# Nanobody substitutions against a DUF6265 domain protein

The target was a DUF6265 domain-containing protein from an Ignavibacteria bacterium, possibly a single domain of the full protein.

Target sequence: MAEIIIILAKLLGVWEGIQGSGIYHEEWRRLSNNLLEGRAYMVKKGEIINPENLKIVIEDDEVYYVADVSHNEAPVRFRMTSFSETILVFENPSHDFPQKITYDLAEEGWLKAVIEAEREGKIRKVEFRLKKTD

Starting nanobody (VHH) sequence: EVQLQASGGGLVQPGGSLRLSCAASGIRLIFYDVSWYRQAPGKQREVVATIGDTGGTNYQDSVEGRFTISRDMAKNTVYLQMNSLKPEDTAVYFCNAETFGKILKNYWGQGTQVTVSS

This is the structural model for those sequences.
């Protein structure tokens, strides 16, 4: 419990970086010891696209990453499968893409995120390198 | 609400041409990767052509040189120009638009039938 709260505190703030043809934005704030609320989006050609409403919730000794990306679809849940002082790993093997989200906070002022899934027998990975901006 | 409307299918003789259209509402296709898929009876759905949000294109080997994917973003529409059609091209054709930040979003259009009679 306390160890999770401490590592989650490193995720708080506003993070931005170049991703493909746009600028990716992700932000996190703490609402309680058991709940972080986040938001992510891309800016392309001056427009906000791909908004994601995010939560990290602690329930009964489990930690879940919850993403709500569409009004027409149920949120997608990823269970935390491992963590360290600087790394968080969330997985949902039943999801199409991604099946795994890894956050790496080892470098001060940076959030490195990797999303990945197996598609057609191959692993597809996408990397995000985000700098703290707040 | 998001809709993709595929049209332009029909019956043609071998060697003929058709142009398929995929018109979108509720999303702006300029921000999406758009693909044409086809499914022949008893076969799995397969990708035929893709145009990325940057404008780059990719084609299945069996159609390269005969099919051309293009877009008109003023009309929010993606086209598949199909030339030199063969009986093997007979299928229901579907358009798909996809994008993601971290979580994949995709949308499918209804199919349009293409029949190439020998």
């Amino acid at each position: 419990m306390a160890e999770i709260i401490i590592i989650l505190a490193k995720l708080l703030g506003v993070w931005e970086g170049i991703q493909g043809s746009g600028i990716y934005h992700e932000e996190w704030r703490r609402l309680s010891n058991n709940l972080l609320e986040g938001r992510a989006y891309m800016v392309k050609k001056g427009e906000i696209i791909n908004p994601e409403n995010l939560k990290i919730v602690i329930e009964d000794d489990e930690v879940y990453y919850v993403a709500d990306v569409s009004h027409n679809e149920a949120p997608v849940r990823f269970r935390m499968t491992s963590f360290s002082e600087t790394i968080l790993v969330f997985e949902n093997p039943s999801h199409d893409f991604p099946q795994k989200i890894t956050y790496d906070l080892a470098e001060e002022g940076w959030l490195k995120a990797v999303i990945e899934a197996e598609r057609e027998g191959k692993i597809r990975k996408v990397e995000f390198r985000l700098k703290k901006t707040d | 609400e998001v809709q993709l409307q595929a049209s332009g299918g029909g019956l043609v003789q071998p060697g003929g041409s058709l142009r398929l259209s995929c018109a979108a509402s509720g999303i702006r296709l300029i921000f999406y990767d758009v693909s044409w898929y086809r499914q022949a009876p008893g076969k799995q759905r397969e990708v035929v052509a893709t145009i990325g949000d940057t404008g780059g294109t990719n084609y299945q080997d069996s159609v390269e040189g005969r099919f051309t994917i293009s877009r008109d973003m003023a009309k929010n529409t993606v086209y598949l120009q199909m030339n030199s059609l063969k009986p093997e091209d007979t299928a229901v054709y579907f358009c798909n638009a996809e994008t993601f930040g971290k979580i994949l979003k995709n949308y499918w259009g209804q199919g349009t039938q293409v029949t190439v009679s020998s």

The site lay mostly on the target's strands, where aromatic and aliphatic residues such as Tyr24, Tyr65, Phe78 and Val126 mixed with the acidic Glu26 and Glu52. Target loops added Ser21, Asn50 and Phe97, among others. Numbering is sequential along each chain and follows no antibody scheme.

In the starting binder, CDR3 made most of the contacts, while CDR1 and CDR2 met the target's Lys44 to Ile49 stretch. All structures and binding outcomes here were computed rather than measured. Each mutant was built on and compared with the template, meaning the best design so far.

## 1. G101S

In terms of predicted binding, G101S made the binder superior to the template. The CDR3 glycine had only grazed the target. Serine rested against the target's Tyr24, Tyr41 and Glu52 and hydrogen-bonded to the backbone of Met42 and Asn50, probably filling a small polar space.

Elsewhere, binder Asp53 gained a hydrogen bond to target Ser21, and binder Lys102 reached target Ile101 and Tyr103 but lost its salt bridge to Glu52. Binder Phe100 lost contact with target Phe97 and Arg124. This mutant became the template.

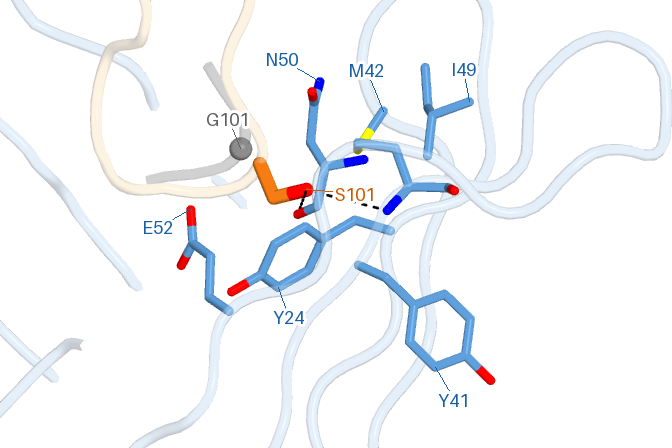
G101S, with the old residue in gray, the new in orange, and target residues including Tyr24, Met42 and Asn50 in blue. Only one of the repeated predictions is pictured each time, with dashes for its possible hydrogen bonds; only those that persist from model to model count as bonds in the text.

## 2. K102R

The K102R mutant was predicted to be far less able to bind the target. Like lysine, the CDR3 arginine formed a salt bridge with target Glu26 and hydrogen bonds with target Tyr24, Tyr103 and Glu52. It added a bond to target Tyr65 and lost contact with target Ile101. These modest changes did not explain so large a drop, and the template kept its lysine.

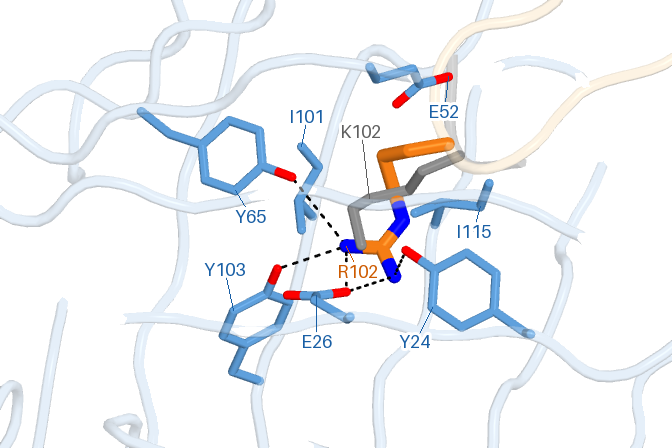
K102R among target Tyr24, Glu26, Tyr65 and Tyr103.

## 3. G56S/T99L/S101G/K102R

For G56S/T99L/S101G/K102R, the computed effect on binding was favorable. Binder Arg102 hydrogen-bonded to target Tyr24, Tyr65 and Tyr103 and now also lay against all three rings and target Ile101, keeping the Glu26 salt bridge. Such an aromatic, acidic pocket suits a flat, positive guanidinium group. Binder Gly101 gave up the serine's contacts, Leu99 touched target Asn50 without threonine's hydrogen bond, and CDR2 position 56 stayed off the interface.

Arginine had fared badly beside serine, so it may have needed the room or flexibility of glycine, although no substitution was isolated here. The new template differed from the start by G56S/T99L/K102R.

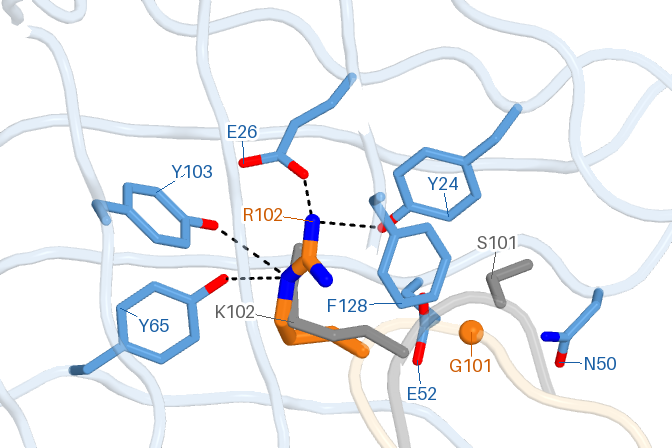
K102R and S101G with target Tyr24, Glu26, Asn50, Tyr65 and Tyr103.

## 4. F100Y

In modelled binding, F100Y put the binder about on par with the template. Phe100 in CDR3 had leaned on target Phe97, Arg124 and Val126. Tyrosine kept the Phe97 and Val126 contacts and met Arg124 through a hydrogen bond instead, apparently an even trade. Phenylalanine was retained.

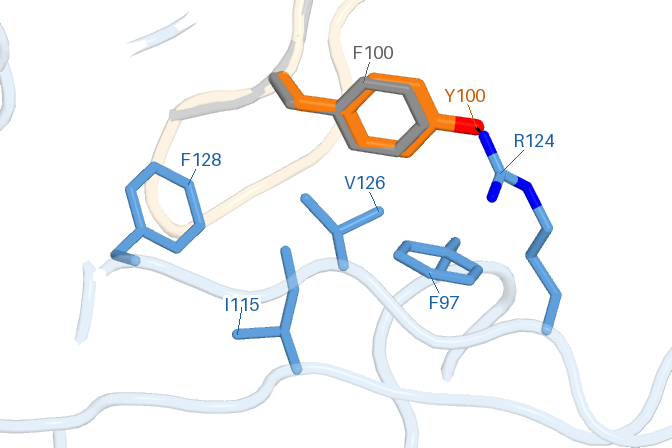
F100Y beside target Phe97, Arg124 and Val126.

## 5. G101L

G101L was expected to leave the binder much less able to bind, and no reliable complex could be modelled. The CDR3 glycine had sat close to target Tyr24, Asn50, Glu52, Ile115 and Phe128. That space had accepted serine next to binder Lys102, but was probably too tight for a branched leucine. The substitution was dropped.

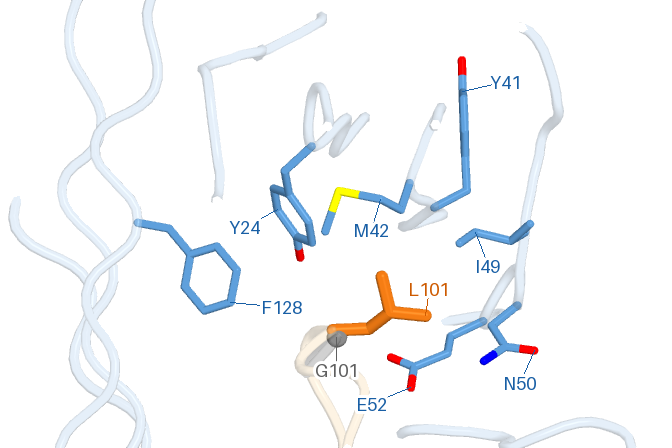
G101L with target Tyr24, Tyr41, Asn50 and Glu52.

## 6. F31E/G101W/R102Q/L104M

The predicted effect of F31E/G101W/R102Q/L104M was strongly unfavorable, and the binder's placement became uncertain. In the template, Phe31 of CDR1 had covered target Lys44, Lys45, Glu47 and Ile49, and Leu104 of CDR3 had lain against target Phe97. Tryptophan's bulk at binder position 101 and the lost charge at 102 were plausible causes, but could not be separated from the other changes. None was kept.

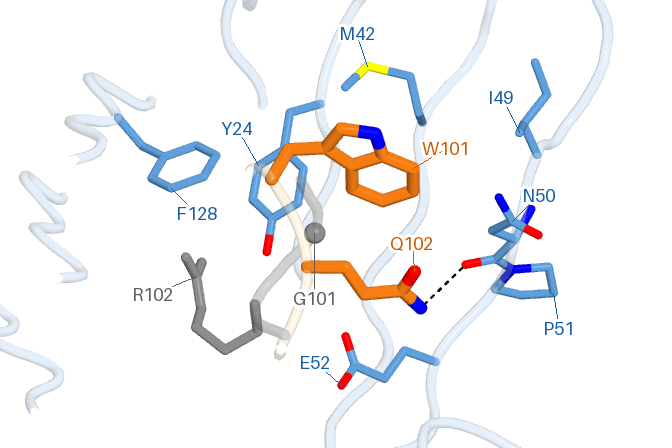
R102Q and G101W with target Tyr24, Met42, Asn50 and Glu52.

## 7. D53S/G101N/R102Q/I103Y

In terms of computed binding, D53S/G101N/R102Q/I103Y made the binder far inferior to the template. No dependable structure emerged. The mutant removed the binder charges that had paired with target Lys44 and Glu26 and replaced the closely surrounded glycine. It also put a larger, more polar ring where binder Ile103 had fitted against target Ala67, Val69, Phe78 and His95. Any of these could have contributed, and the template stood.

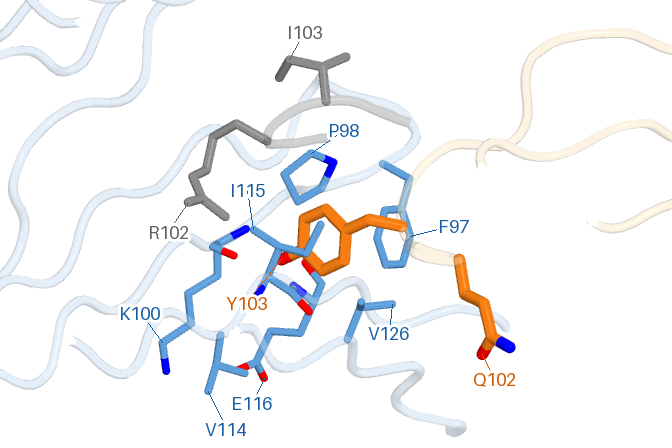
R102Q and I103Y laid onto the earlier design's pose, with target Phe97, Pro98, Ile115 and Val126.

## 8. F100W

The F100W mutant was predicted to bind far more weakly and could not be placed with confidence. Phenylalanine and tyrosine had both fitted against target Phe97 and Val126, so this surface seemed to accept a single ring from CDR3 but not the wider indole. The template kept Phe100.

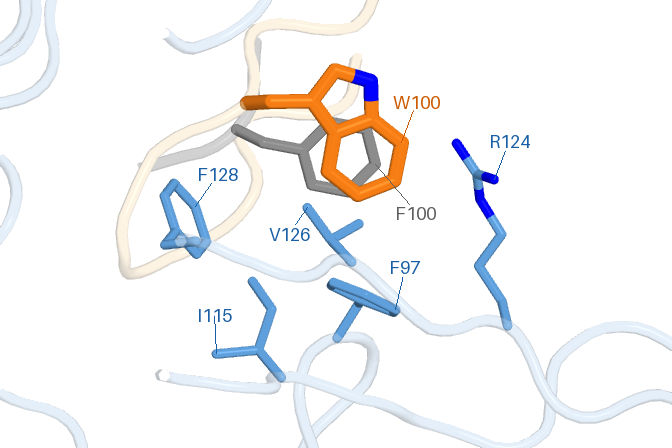
F100W near target Phe97, Ile115, Arg124 and Val126.

## 9. T54S/E98K/R102Q/L104P

For T54S/E98K/R102Q/L104P, the modelled effect on binding was highly unfavorable, with no trustworthy arrangement of the two chains. Binder Thr54 had touched target Gly20 and Ser21, and binder Glu98 had paired with target Arg124, which lysine could repel. Glutamine could not replace the salt bridge to target Glu26, and proline, which lacks an amide hydrogen, might have disrupted the backbone pairing with target Phe97. Their separate shares were unknown, and all were discarded.

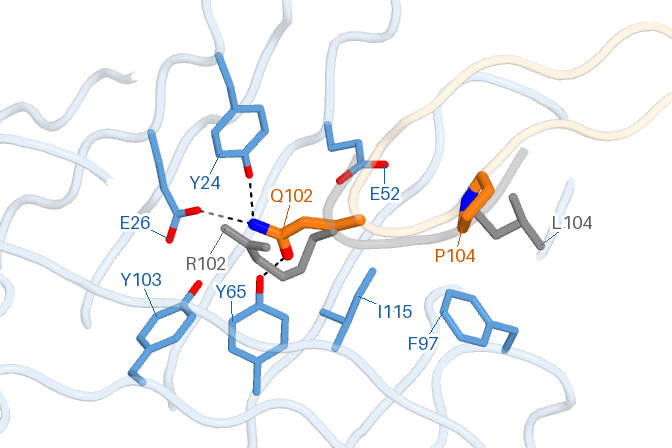
R102Q and L104P with target Tyr24, Glu26, Tyr65 and Phe97.

## 10. R28I/F31D/N58S/F100Y

In predicted affinity, R28I/F31D/N58S/F100Y was inferior to the template. In CDR1, Ile28 lost arginine's salt bridge to target Glu47, and Asp31 kept a backbone hydrogen bond to target Lys44 but none of phenylalanine's packing. Binder Ile30 also came off target Lys45.

Binder position 58 made no lasting contact either way, and Tyr100 again hydrogen-bonded to target Arg124. Since F100Y alone had been neutral, the CDR1 losses were the likeliest cause. The template was unchanged.

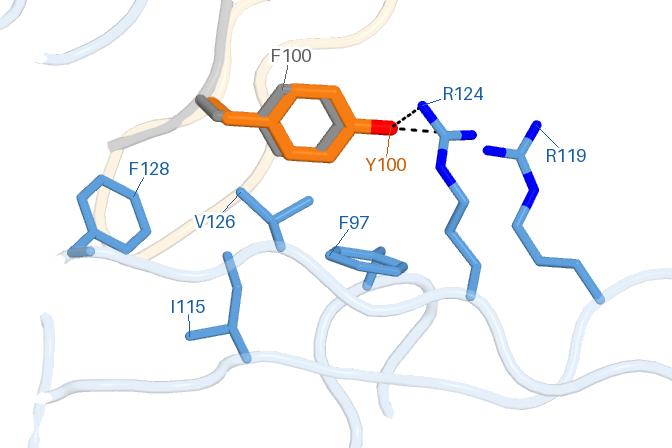
F100Y with target Phe97, Arg119, Arg124 and Val126.

## 11. D53E

D53E was computed to leave the binder less able to bind the target. Glutamate preserved this CDR2 residue's salt bridge to target Lys44 and its hydrogen bonds to Ser21, but no longer nestled against that serine. With the charge unchanged, the extra methylene probably spoiled a close fit. Aspartate stayed.

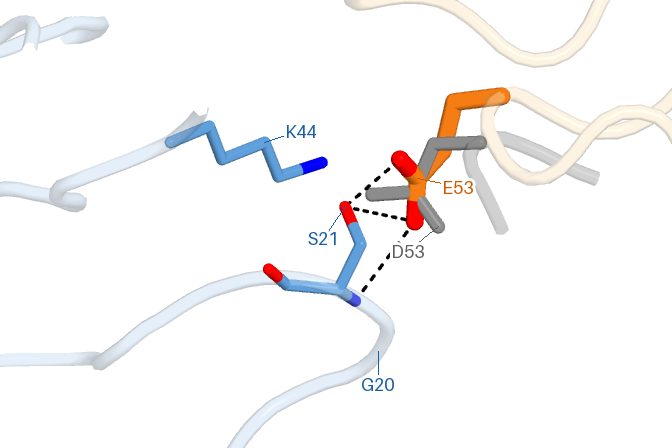
D53E beside target Gly20, Ser21 and Lys44.

## 12. R28K

The expected effect of R28K on binding was roughly neutral. Lysine in CDR1 formed a salt bridge with target Glu47 just as arginine had, suggesting that positive charge mattered more here than side-chain shape. The template kept arginine.

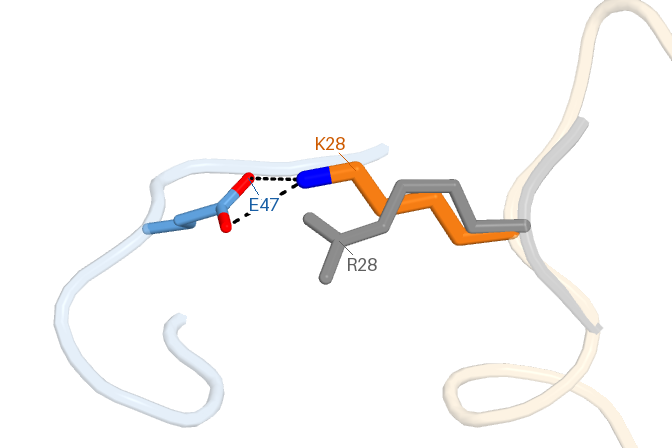
R28K with target Glu47.

## 13. R28Q/E98S/F100G/L104I

In terms of modelled binding, R28Q/E98S/F100G/L104I left the binder far below the template, with no well-defined binding mode. It removed the charged partners of target Glu47 and Arg124, deleted the ring that had covered target Phe97 and Val126, and altered the branching of another side chain beside Phe97. The losses may have added up, but none was tested alone. The mutant was set aside.

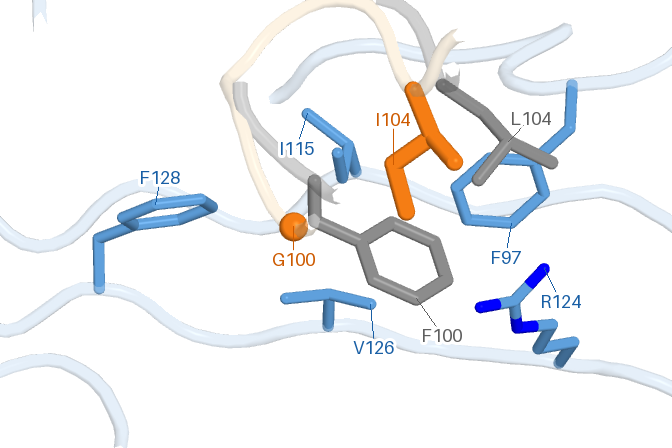
L104I and F100G with target Phe97, Arg124 and Val126.

## 14. G52L

The G52L mutant was predicted to be better able to bind the target. Neither glycine nor leucine at this CDR2 position touched the target consistently, so contacts did not explain the gain. Leucine may have steadied the loop carrying binder Asp53 and Thr54. This mutant became the template.

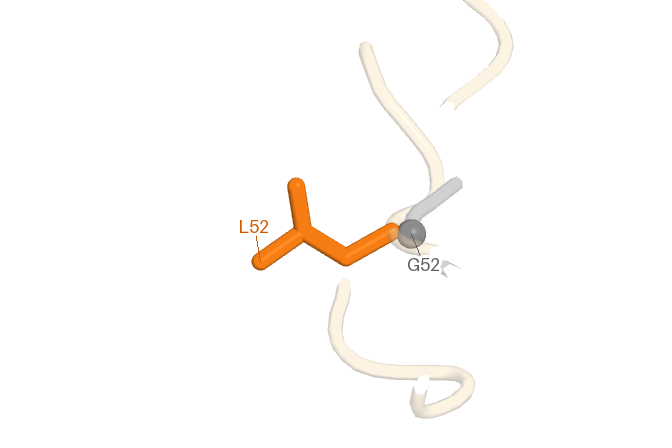
G52L, with no target residue near enough to be drawn.

## 15. F100Y

On the template carrying Leu52, the computed effect of F100Y was about neutral for binding. Tyrosine stayed against target Phe97 and Val126 and hydrogen-bonded to Arg119 and Arg124. However, it no longer packed against Arg124, and binder Glu98 lost its salt bridge to that residue, perhaps cancelling the gain. The substitution was not kept.

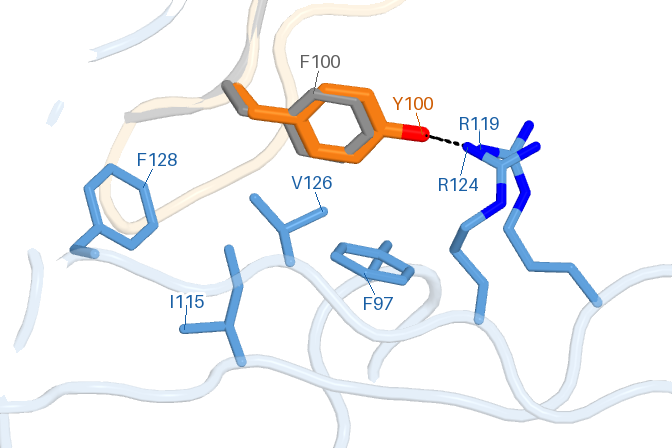
F100Y among target Phe97, Arg119, Arg124 and Val126.

## Final design and what the predictions favored

The best design was mutant 14, which carried G52L/G56S/T99L/K102R relative to the start. It was predicted to bind far better than the starting nanobody, and its interface was modelled with confidence.

Final sequence: EVQLQASGGGLVQPGGSLRLSCAASGIRLIFYDVSWYRQAPGKQREVVATILDTGSTNYQDSVEGRFTISRDMAKNTVYLQMNSLKPEDTAVYFCNAELFGRILKNYWGQGTQVTVSS

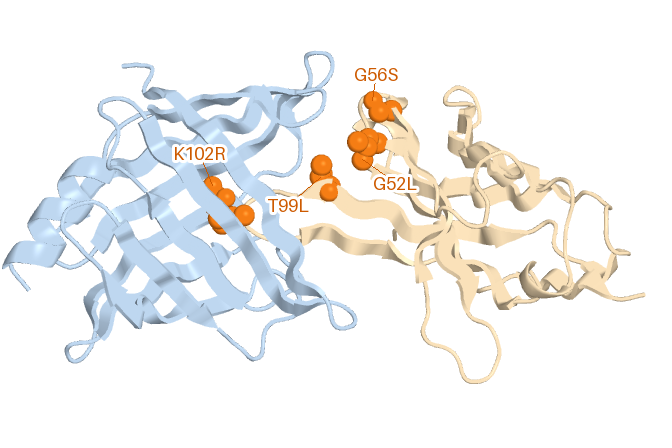
The final complex, with the target in pale blue, the binder in pale orange and side chains that differ from the start as orange spheres.

The predictions favored a binder whose CDR3 placed a positive residue at 102 among the target's Glu26, Tyr24, Tyr65 and Tyr103. Binder position 101 did best when small: serine helped beside lysine, while arginine succeeded in a combination that included Gly101 and Leu99. Position 100 suited phenylalanine or tyrosine. Binder Ile103 covered a largely hydrophobic patch, Leu104 paired with target Phe97, and Glu98 met target Arg119 and Arg124, though none of these three was varied alone.

Outside CDR3, the favored binder had arginine or lysine at 28 facing target Glu47, probably a hydrophobic side chain such as phenylalanine at 31, leucine at 52, and the short aspartate at 53 against target Ser21 and Lys44. The predictions argued against bulk at binder position 101, tryptophan at 100, glutamate at 53, Ser101 together with Arg102, and combinations that stripped away the salt bridges or aromatic packing.